# Designing a minibinder for a MarR family regulator

The target is a MarR family transcriptional regulator from Alphaproteobacteria.

Target sequence: MSKEYHIRELIMRLARLDVSESWAEDLNPAQRAVLEYLSRANKFSRSPSHVAAFLGTTRGTISQTFKALLQKNYVTEKRSQSDKRVISFDLTQKGRALLARPRLLISGLESLDSSEQNALLSTLQSTLNSLLEQNKGQPFGLCKECRHFTSSNGGGYCNLLSEKLAPPETEQICHEQDPL

Starting binder: MTLEELRARIADPDSDLRELVGDIAAQIDEVPPGQFDELDNAFDVLFFRVVDDPELTAELNRLYEKFRERVWEERR

The predicted pose of the binder on its target:
């Protein structure tokens, strides 16, 4: 078995184990994936279109998923104050509580030493970037690693959106991220 | 149809959604790039309006894919 095939097999096995843990009483893995993205996305990156692009699914599918999450009170709809026709979503307290549970995959990754974690992160990131380039995918990325970011006292400033960023906000995912 | 007219029709509970999707299909290639963000936001709302209609959802998915290809070409 070639290394590429073996690595793909291991990635798929790890993903299946994580998915099996993602089944909650009333959520399926797709619904959980939306909550996880919203928990990490900055406040400008929480529209249905942003979620569909990040997860690689259709807008029709994501609308069905959001309808279910709204009905179960895991998310709440917000409208932009500057344009009330722009919709976005926040997690409710119920949604945040669901995500607070520890995950077996996270525990497995934490058992690696720092050097192993850094190597794995770097190679997975490079692999993902290559696939996105080939398939015209939108990259998404952390505010603190964006061309438009200027650091300041542990927080920062986004020059594209003209927004001050608190320290935790620099670690959030942005749909407009322009990597260095 | 202007994007303001589109949004008004999306917001109107009495709108004929099949007719609206058809009207979008007829003009989507002529939307100027300066209006791409506004159109993308309109799609967000429209997908919720048609969520229980599989035929309209499928048609709207096809229109959205066409729109996304135009967005990508304009950014190249």
């Amino acid at each position: 078995m070639s290394k590429e095939y073996h690595i793909r097999e291991l990635i798929m096995r790890l993903a299946r184990l994580d998915v099996s843990e993602s089944w909650a009483e009333d959520l399926n893995p797709a619904q959980r994936a939306v909550l996880e993205y919203l928990s990490r996305a900055n406040k400008f990156s929480r529209s249905p279109s942003h979620v569909a692009a990040f997860l690689g699914t259709t807008r029709g599918t994501i609308s069905q998923t959001f309808k279910a999450l709204l009905q179960k009170n895991y998310v709440t709809e917000k409208r932009s104050q500057s344009d009330k026709r722009v919709i976005s979503f926040d997690l409710t307290q119920k949604g945040r509580a669901l995500l607070a549970r520890p995950r077996l995959l996270i525990s497995g990754l934490e058992s690696l030493d720092s050097s192993e974690q850094n190597a794995l992160l770097s190679t997975l990131q490079s692999t993902l970037n290559s696939l996105l380039e080939q398939n015209k995918g939108q990259p998404f990325g952390l505010c603190k690693e964006c061309r438009h970011f200027t650091s300041s006292n542990g927080g920062g400033y986004c020059n594209l959106l003209s927004e001050k960023l608190a320290p935790p906000e620099t670690e959030q995912i942005c749909h407009e991220q322009d990597p260095l | 149809m202007t994007l303001e007219e589109l949004r008004a029709r999306i917001a109107d509970p009495d709108s004929d959604l099949r007719e609206l999707v058809g009207d979008i299909a007829a003009q989507i290639d002529e939307v100027p790039p300066g209006q791409f963000d506004e159109l993308d936001n309109a799609f967000d709302v429209l997908f919720f309006r048609v969520v229980d209609d599989p035929e309209l959802t499928a048609e709207l998915n096809r229109l959205y894919e066409k729109f996304r290809e135009r967005v990508w070409e304009e950014r190249r």

All structures and binding effects described here are predicted by computation, not measured.

## The binder's third and fourth helices

What happens when binder Phe47, which rests on target Arg59 and Gly60, becomes Asn, and Tyr64, which packs against and hydrogen-bonds to that arginine, becomes Gln?

Predicted affinity is lower, so the starting design remains the running best. Both new side chains touch target Arg59, but the Gly60 contact and the hydrogen bond disappear. Losing two aromatic rings probably leaves this patch less well covered.

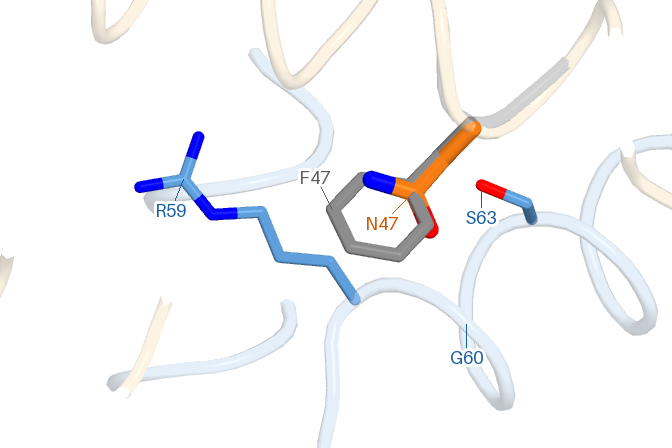
Phe47 to Asn beside target Arg59, Gly60 and Ser63, with the old side chain gray, the new one orange and target residues blue. Only one of the repeated predictions is pictured each time, with dashes for its possible hydrogen bonds; only those that persist from model to model count as bonds in the text.

What about Tyr64 to Phe alone, removing the hydroxyl from the side chain that hydrogen-bonds to target Arg59?

This is predicted to be harmful, and Tyr stays. Phe still packs on the arginine but cannot make the hydrogen bond, suggesting that the hydroxyl contributes here.

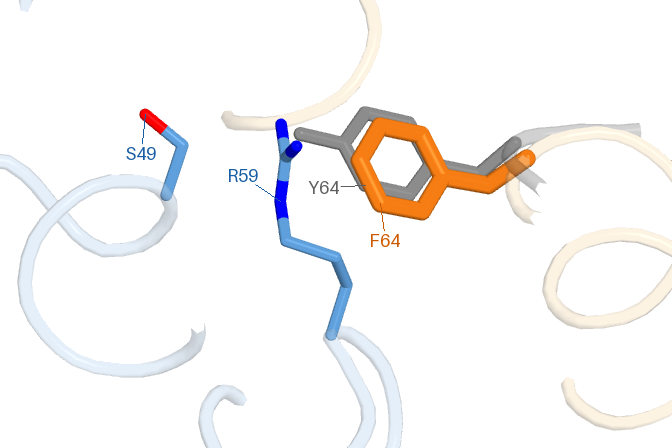
Tyr64 to Phe near target Ser49 and Arg59.

## The rim and the second helix

How does the binder respond to Glu4 to Asp, Asp40 to Gln and Asn41 to Ser? The original residues form salt bridges with target Arg85 and Arg59 and touch target Val86, respectively.

Predicted affinity is about the same, and the mutations are not kept. The shorter Asp4 has no steady contact, while Gln40 hydrogen-bonds to target Ser49 and Ser41 leans on target Arg85. These new contacts may offset the lost bridges.

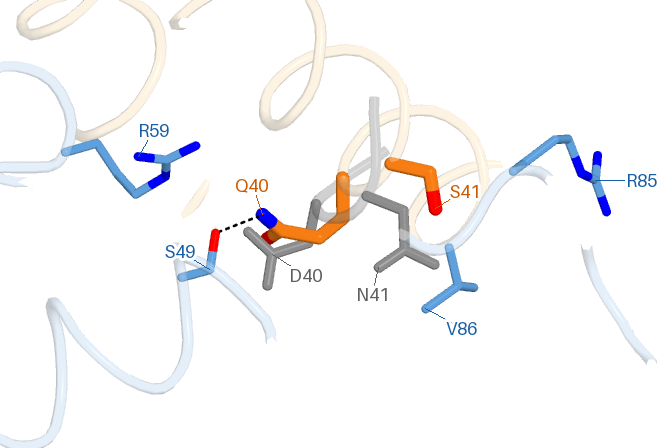
Asn41 to Ser and Asp40 to Gln among target Ser49, Arg59, Arg85 and Val86.

What does Asp29 to Pro do, at a second-helix position with no steady target contact?

It is predicted to be helpful and gives a new running best. Pro29 makes no steady contact either, so the interface offers no explanation. Proline's restricted backbone might favor a useful binder shape.

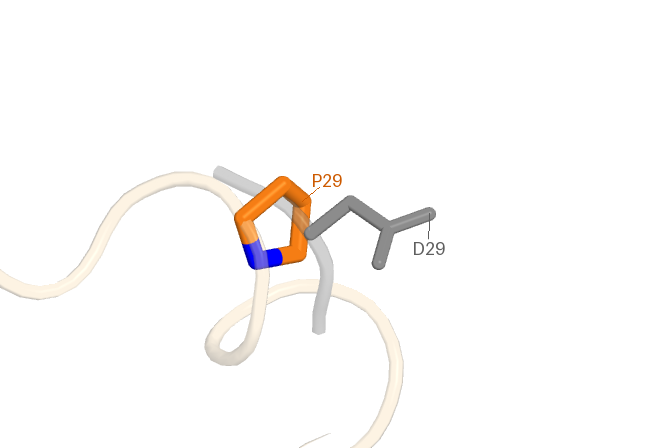
Asp29 to Pro, with no target residue close enough to draw.

## The central face

Binder Asn41 touches target Val86, and Asn61 hydrogen-bonds to the backbone of target Gly60. What follows from Asn41 to Gln with Asn61 to Asp?

Predicted affinity is higher, and both mutations carry forward. Each new residue keeps its predecessor's contact. Asp61 may be a stronger hydrogen-bond acceptor and suit the positive charge of nearby target Arg59, but neither mutation is tested alone.

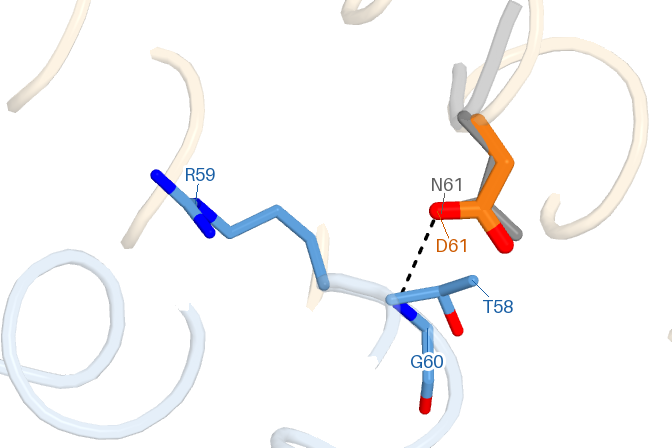
Asn61 to Asp beside target Thr58, Arg59 and Gly60.

And Asp44 to Glu with Phe47 to Asp? Asp44 packs on target Pro48 and Ile87 and bonds to the Ser49 backbone, while Phe47 covers target Arg59 and Gly60.

The pair is predicted to be very harmful and is dropped. Glu44 loses the Ile87 contact, and Asp47 exchanges the ring's packing for a salt bridge with Arg59. The longer acid may fit poorly, and a charge pair may not replace a broad nonpolar surface.

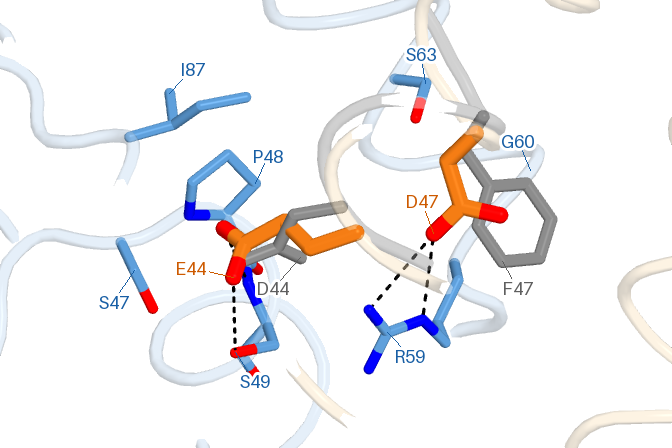
Asp44 to Glu and Phe47 to Asp against target Ser47, Pro48, Ser49, Arg59, Gly60, Ser63 and Ile87.

Binder Phe48 nestles among target Pro48, Ser63, Phe66, Ile87 and Phe89, and binder Tyr64 bonds to target Arg59. How do Phe48 to Tyr and Tyr64 to Lys fare?

Predicted affinity is much lower, leaving the running best unchanged. Tyr48 hydrogen-bonds to target Glu77 but keeps only Ile87 of its packing partners, and Lys64 leaves Arg59 for target Ser49. The largely nonpolar pocket may not accommodate a hydroxyl, and Arg59 may repel the lysine.

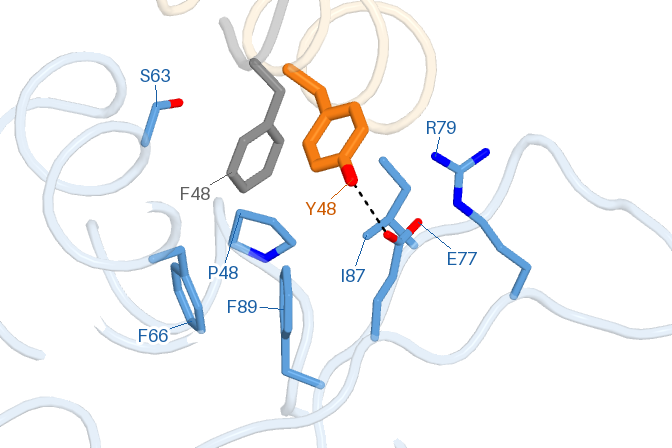
Phe48 to Tyr among target Pro48, Ser63, Phe66, Glu77, Arg79, Ile87 and Phe89.

## The target's Arg85 loop and neighboring surfaces

What comes of Arg7 to Tyr and Gln41 to Tyr? Arg7 forms a salt bridge with target Asp83 and lies against target Arg85, while Gln41 touches target Val86.

The mutant is predicted to bind more weakly and is set aside. The tyrosines pack on Arg85 and Val86, but the Asp83 bridge is gone. So are binder Glu4's bridge to Arg85 and hydrogen bonds to target Ser49. Ring packing seems not to repay those polar losses.

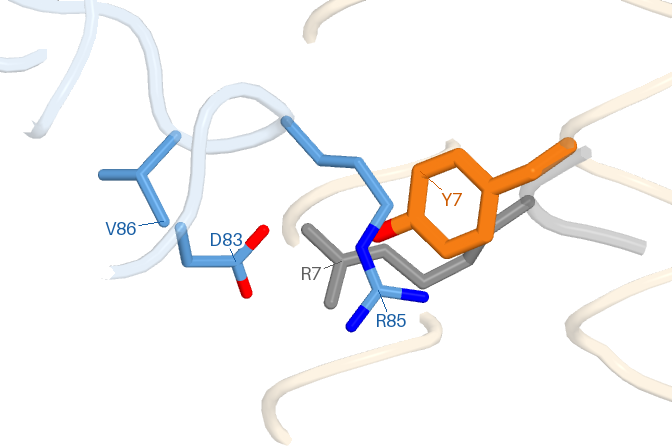
Arg7 to Tyr beside target Asp83, Arg85 and Val86.

What if Arg7 becomes Lys, Asp40 becomes Asn and Tyr64 becomes Arg? In the running best they engage target Asp83 and Arg85, Ser49, and Arg59, respectively.

The combination is predicted to be severely harmful and is not kept. The model finds no reliable placement for this binder, so its contacts cannot be read. Repulsion between Arg64 and target Arg59 is one possible cause.

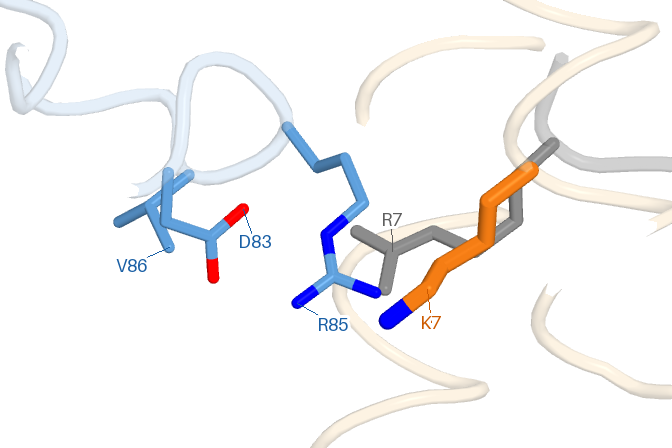
Arg7 to Lys near target Asp83, Arg85 and Val86.

Binder Ala8 grazes target Arg85, Asp40 hydrogen-bonds to target Ser49, and Phe48 occupies the pocket by target Phe66. What is the effect of Ala8 to Asp, Asp40 to Arg and Phe48 to Met?

Together they are predicted to be helpful, making this the running best. Asp8 forms a salt bridge with Arg85, Arg40 hydrogen-bonds to target Ser47 and Ser49, and Met48 packs on target Ser63, Phe66 and Phe89. The added polar contacts, with a flexible nonpolar residue in the pocket, may explain the gain. It comes even though binder Tyr64 loses its hydrogen bond to target Arg59.

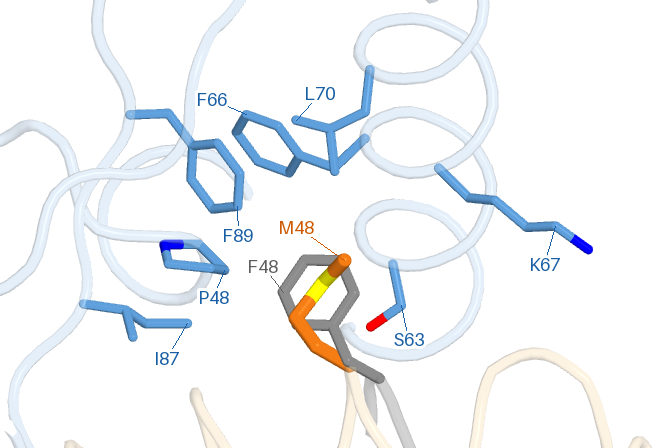
Phe48 to Met among target Pro48, Ser63, Phe66, Lys67, Leu70, Ile87 and Phe89.

How about Glu4 to His, Phe43 to Leu and Val45 to Thr? Glu4 pairs with target Arg85, Phe43 brushes target Arg59, and Val45 sits on target Ile87.

The set is predicted to be harmless but brings no gain, so it is not adopted. His4 and Thr45 each hydrogen-bond to Arg85 through backbone atoms, perhaps compensating for the lost bridge and packing. Leu43 remains only marginally in contact.

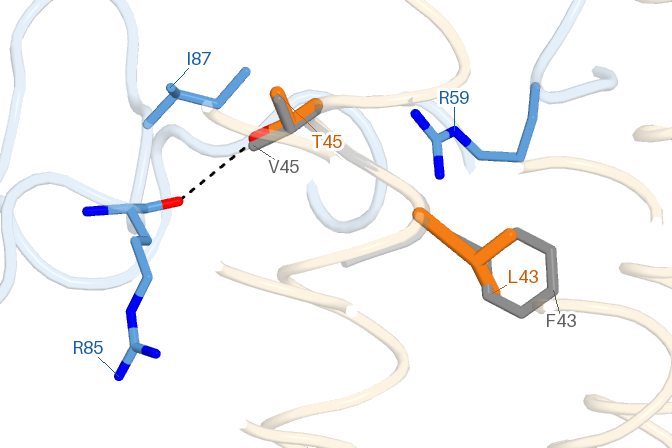
Val45 to Thr and Phe43 to Leu near target Arg59, Arg85 and Ile87.

Binder Arg7, Asp8 and Asp52 form salt bridges with target Asp83, Arg85 and Lys67, respectively. Where do Arg7 to Glu, Asp8 to Met and Asp52 to Gln lead?

Predicted affinity falls, and the running best stands. Glu7 pairs with Arg85, but Met8 has no steady contact and Gln52 scarcely reaches Lys67. All three original bridges vanish, along with binder Glu4's, probably more than one new bridge can replace.

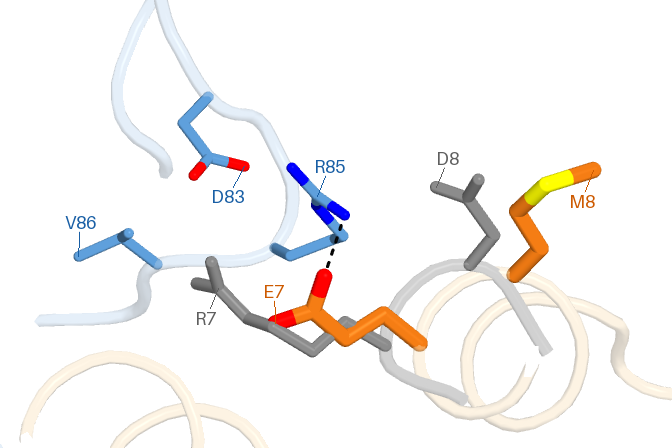
Arg7 to Glu and Asp8 to Met beside target Asp83, Arg85 and Val86.

## Around target Ser49 and Arg59

What do Asp44 to Gln and Tyr64 to Leu do? Asp44 now hydrogen-bonds to target Ser47 and Ser49, packs on Pro48 and Ile87, and pairs with Arg59, on which binder Tyr64 also rests.

Predicted affinity is far lower, and the mutant is discarded. Its position on the target is too uncertain to assign contacts. As with Glu44, a longer side chain may disrupt the close polar network, although losing the tyrosine could also be responsible.

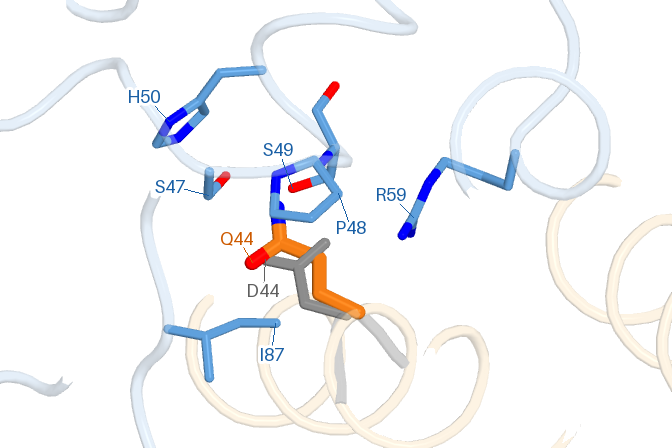
Asp44 to Gln, laid onto the earlier design's pose, with target Ser47, Pro48, Ser49, His50, Arg59 and Ile87.

What results from Phe47 to Met, Asp52 to Arg and Tyr64 to Phe? Both original rings lie on target Arg59, Phe47 also covers target Gly60, and Asp52 pairs with target Lys67.

This mutant is predicted to be harmful and goes no further. Met47 and Phe64 keep touching Arg59, but the Gly60 contact is lost, and Arg52 puts a positive charge against Lys67. Repulsion and reduced packing are both plausible causes.

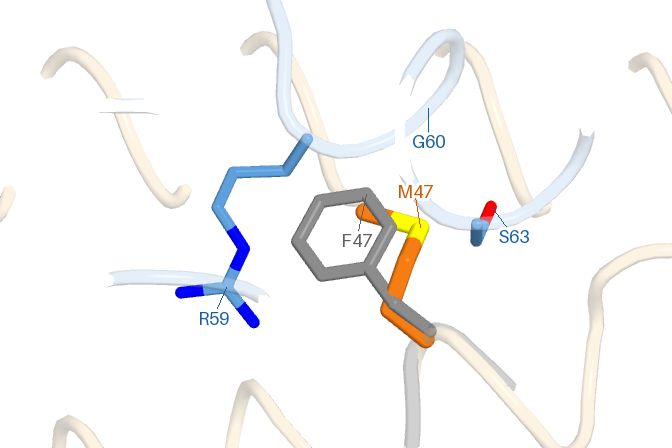
Phe47 to Met beside target Arg59, Gly60 and Ser63.

## The edge near target Lys136

Neither Arg68 nor Glu69, in the binder's fourth helix, holds a steady target contact. What happens with Arg68 to Tyr and Glu69 to Asp?

Predicted affinity is higher, and both join the running best. Tyr68 packs on target Lys136 and hydrogen-bonds to its backbone, while Asp69 forms a salt bridge with it. The pair probably extends the interface by engaging both the lysine's hydrocarbon stem and its charged tip, although binder Asp44 loses its bridge to target Arg59.

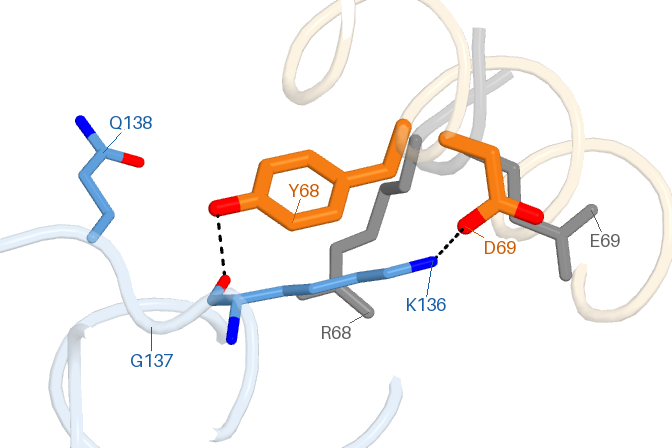
Arg68 to Tyr and Glu69 to Asp near target Lys136, Gly137 and Gln138.

## What the target asks of a binder

Which design comes out best?

The one carrying Ala8 to Asp, Asp29 to Pro, Asp40 to Arg, Asn41 to Gln, Phe48 to Met, Asn61 to Asp, Arg68 to Tyr and Glu69 to Asp. It has a confidently modelled interface and is predicted to bind far better than the starting design.

Final binder: MTLEELRDRIADPDSDLRELVGDIAAQIPEVPPGQFDELRQAFDVLFMRVVDDPELTAELDRLYEKFYDRVWEERR

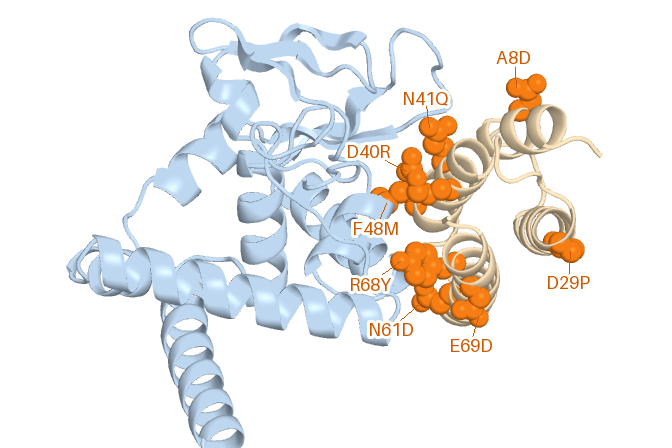
The final complex, with the target pale blue, the binder pale orange and side chains that differ from the start as orange spheres.

What do the predictions favor?

At the center, they favor a nonpolar residue such as Met at binder position 48, facing target Phe66 and Phe89, and the aromatic Phe47 and Tyr64 against target Arg59. Beside these, the short Asp44 and long Arg40 hydrogen-bond to target Ser47 and Ser49, and Asp61 bonds to the target backbone at Arg59 and Gly60.

At the edges, they favor complementary charges: binder Arg7 for target Asp83, Asp8 for Arg85, Asp52 for Lys67, and Asp69, alongside Tyr68, for Lys136. Binder positions 4, 43 and 45 appear more forgiving.

The predictions argue against lengthening Asp44, replacing Phe47 or Tyr64, adding a hydroxyl at position 48, or placing positive charges at positions 52 and 64. Only the preference for Tyr over Phe at 64 and the benefit of Pro29 come from single mutations, so the other preferences are inferred from combinations.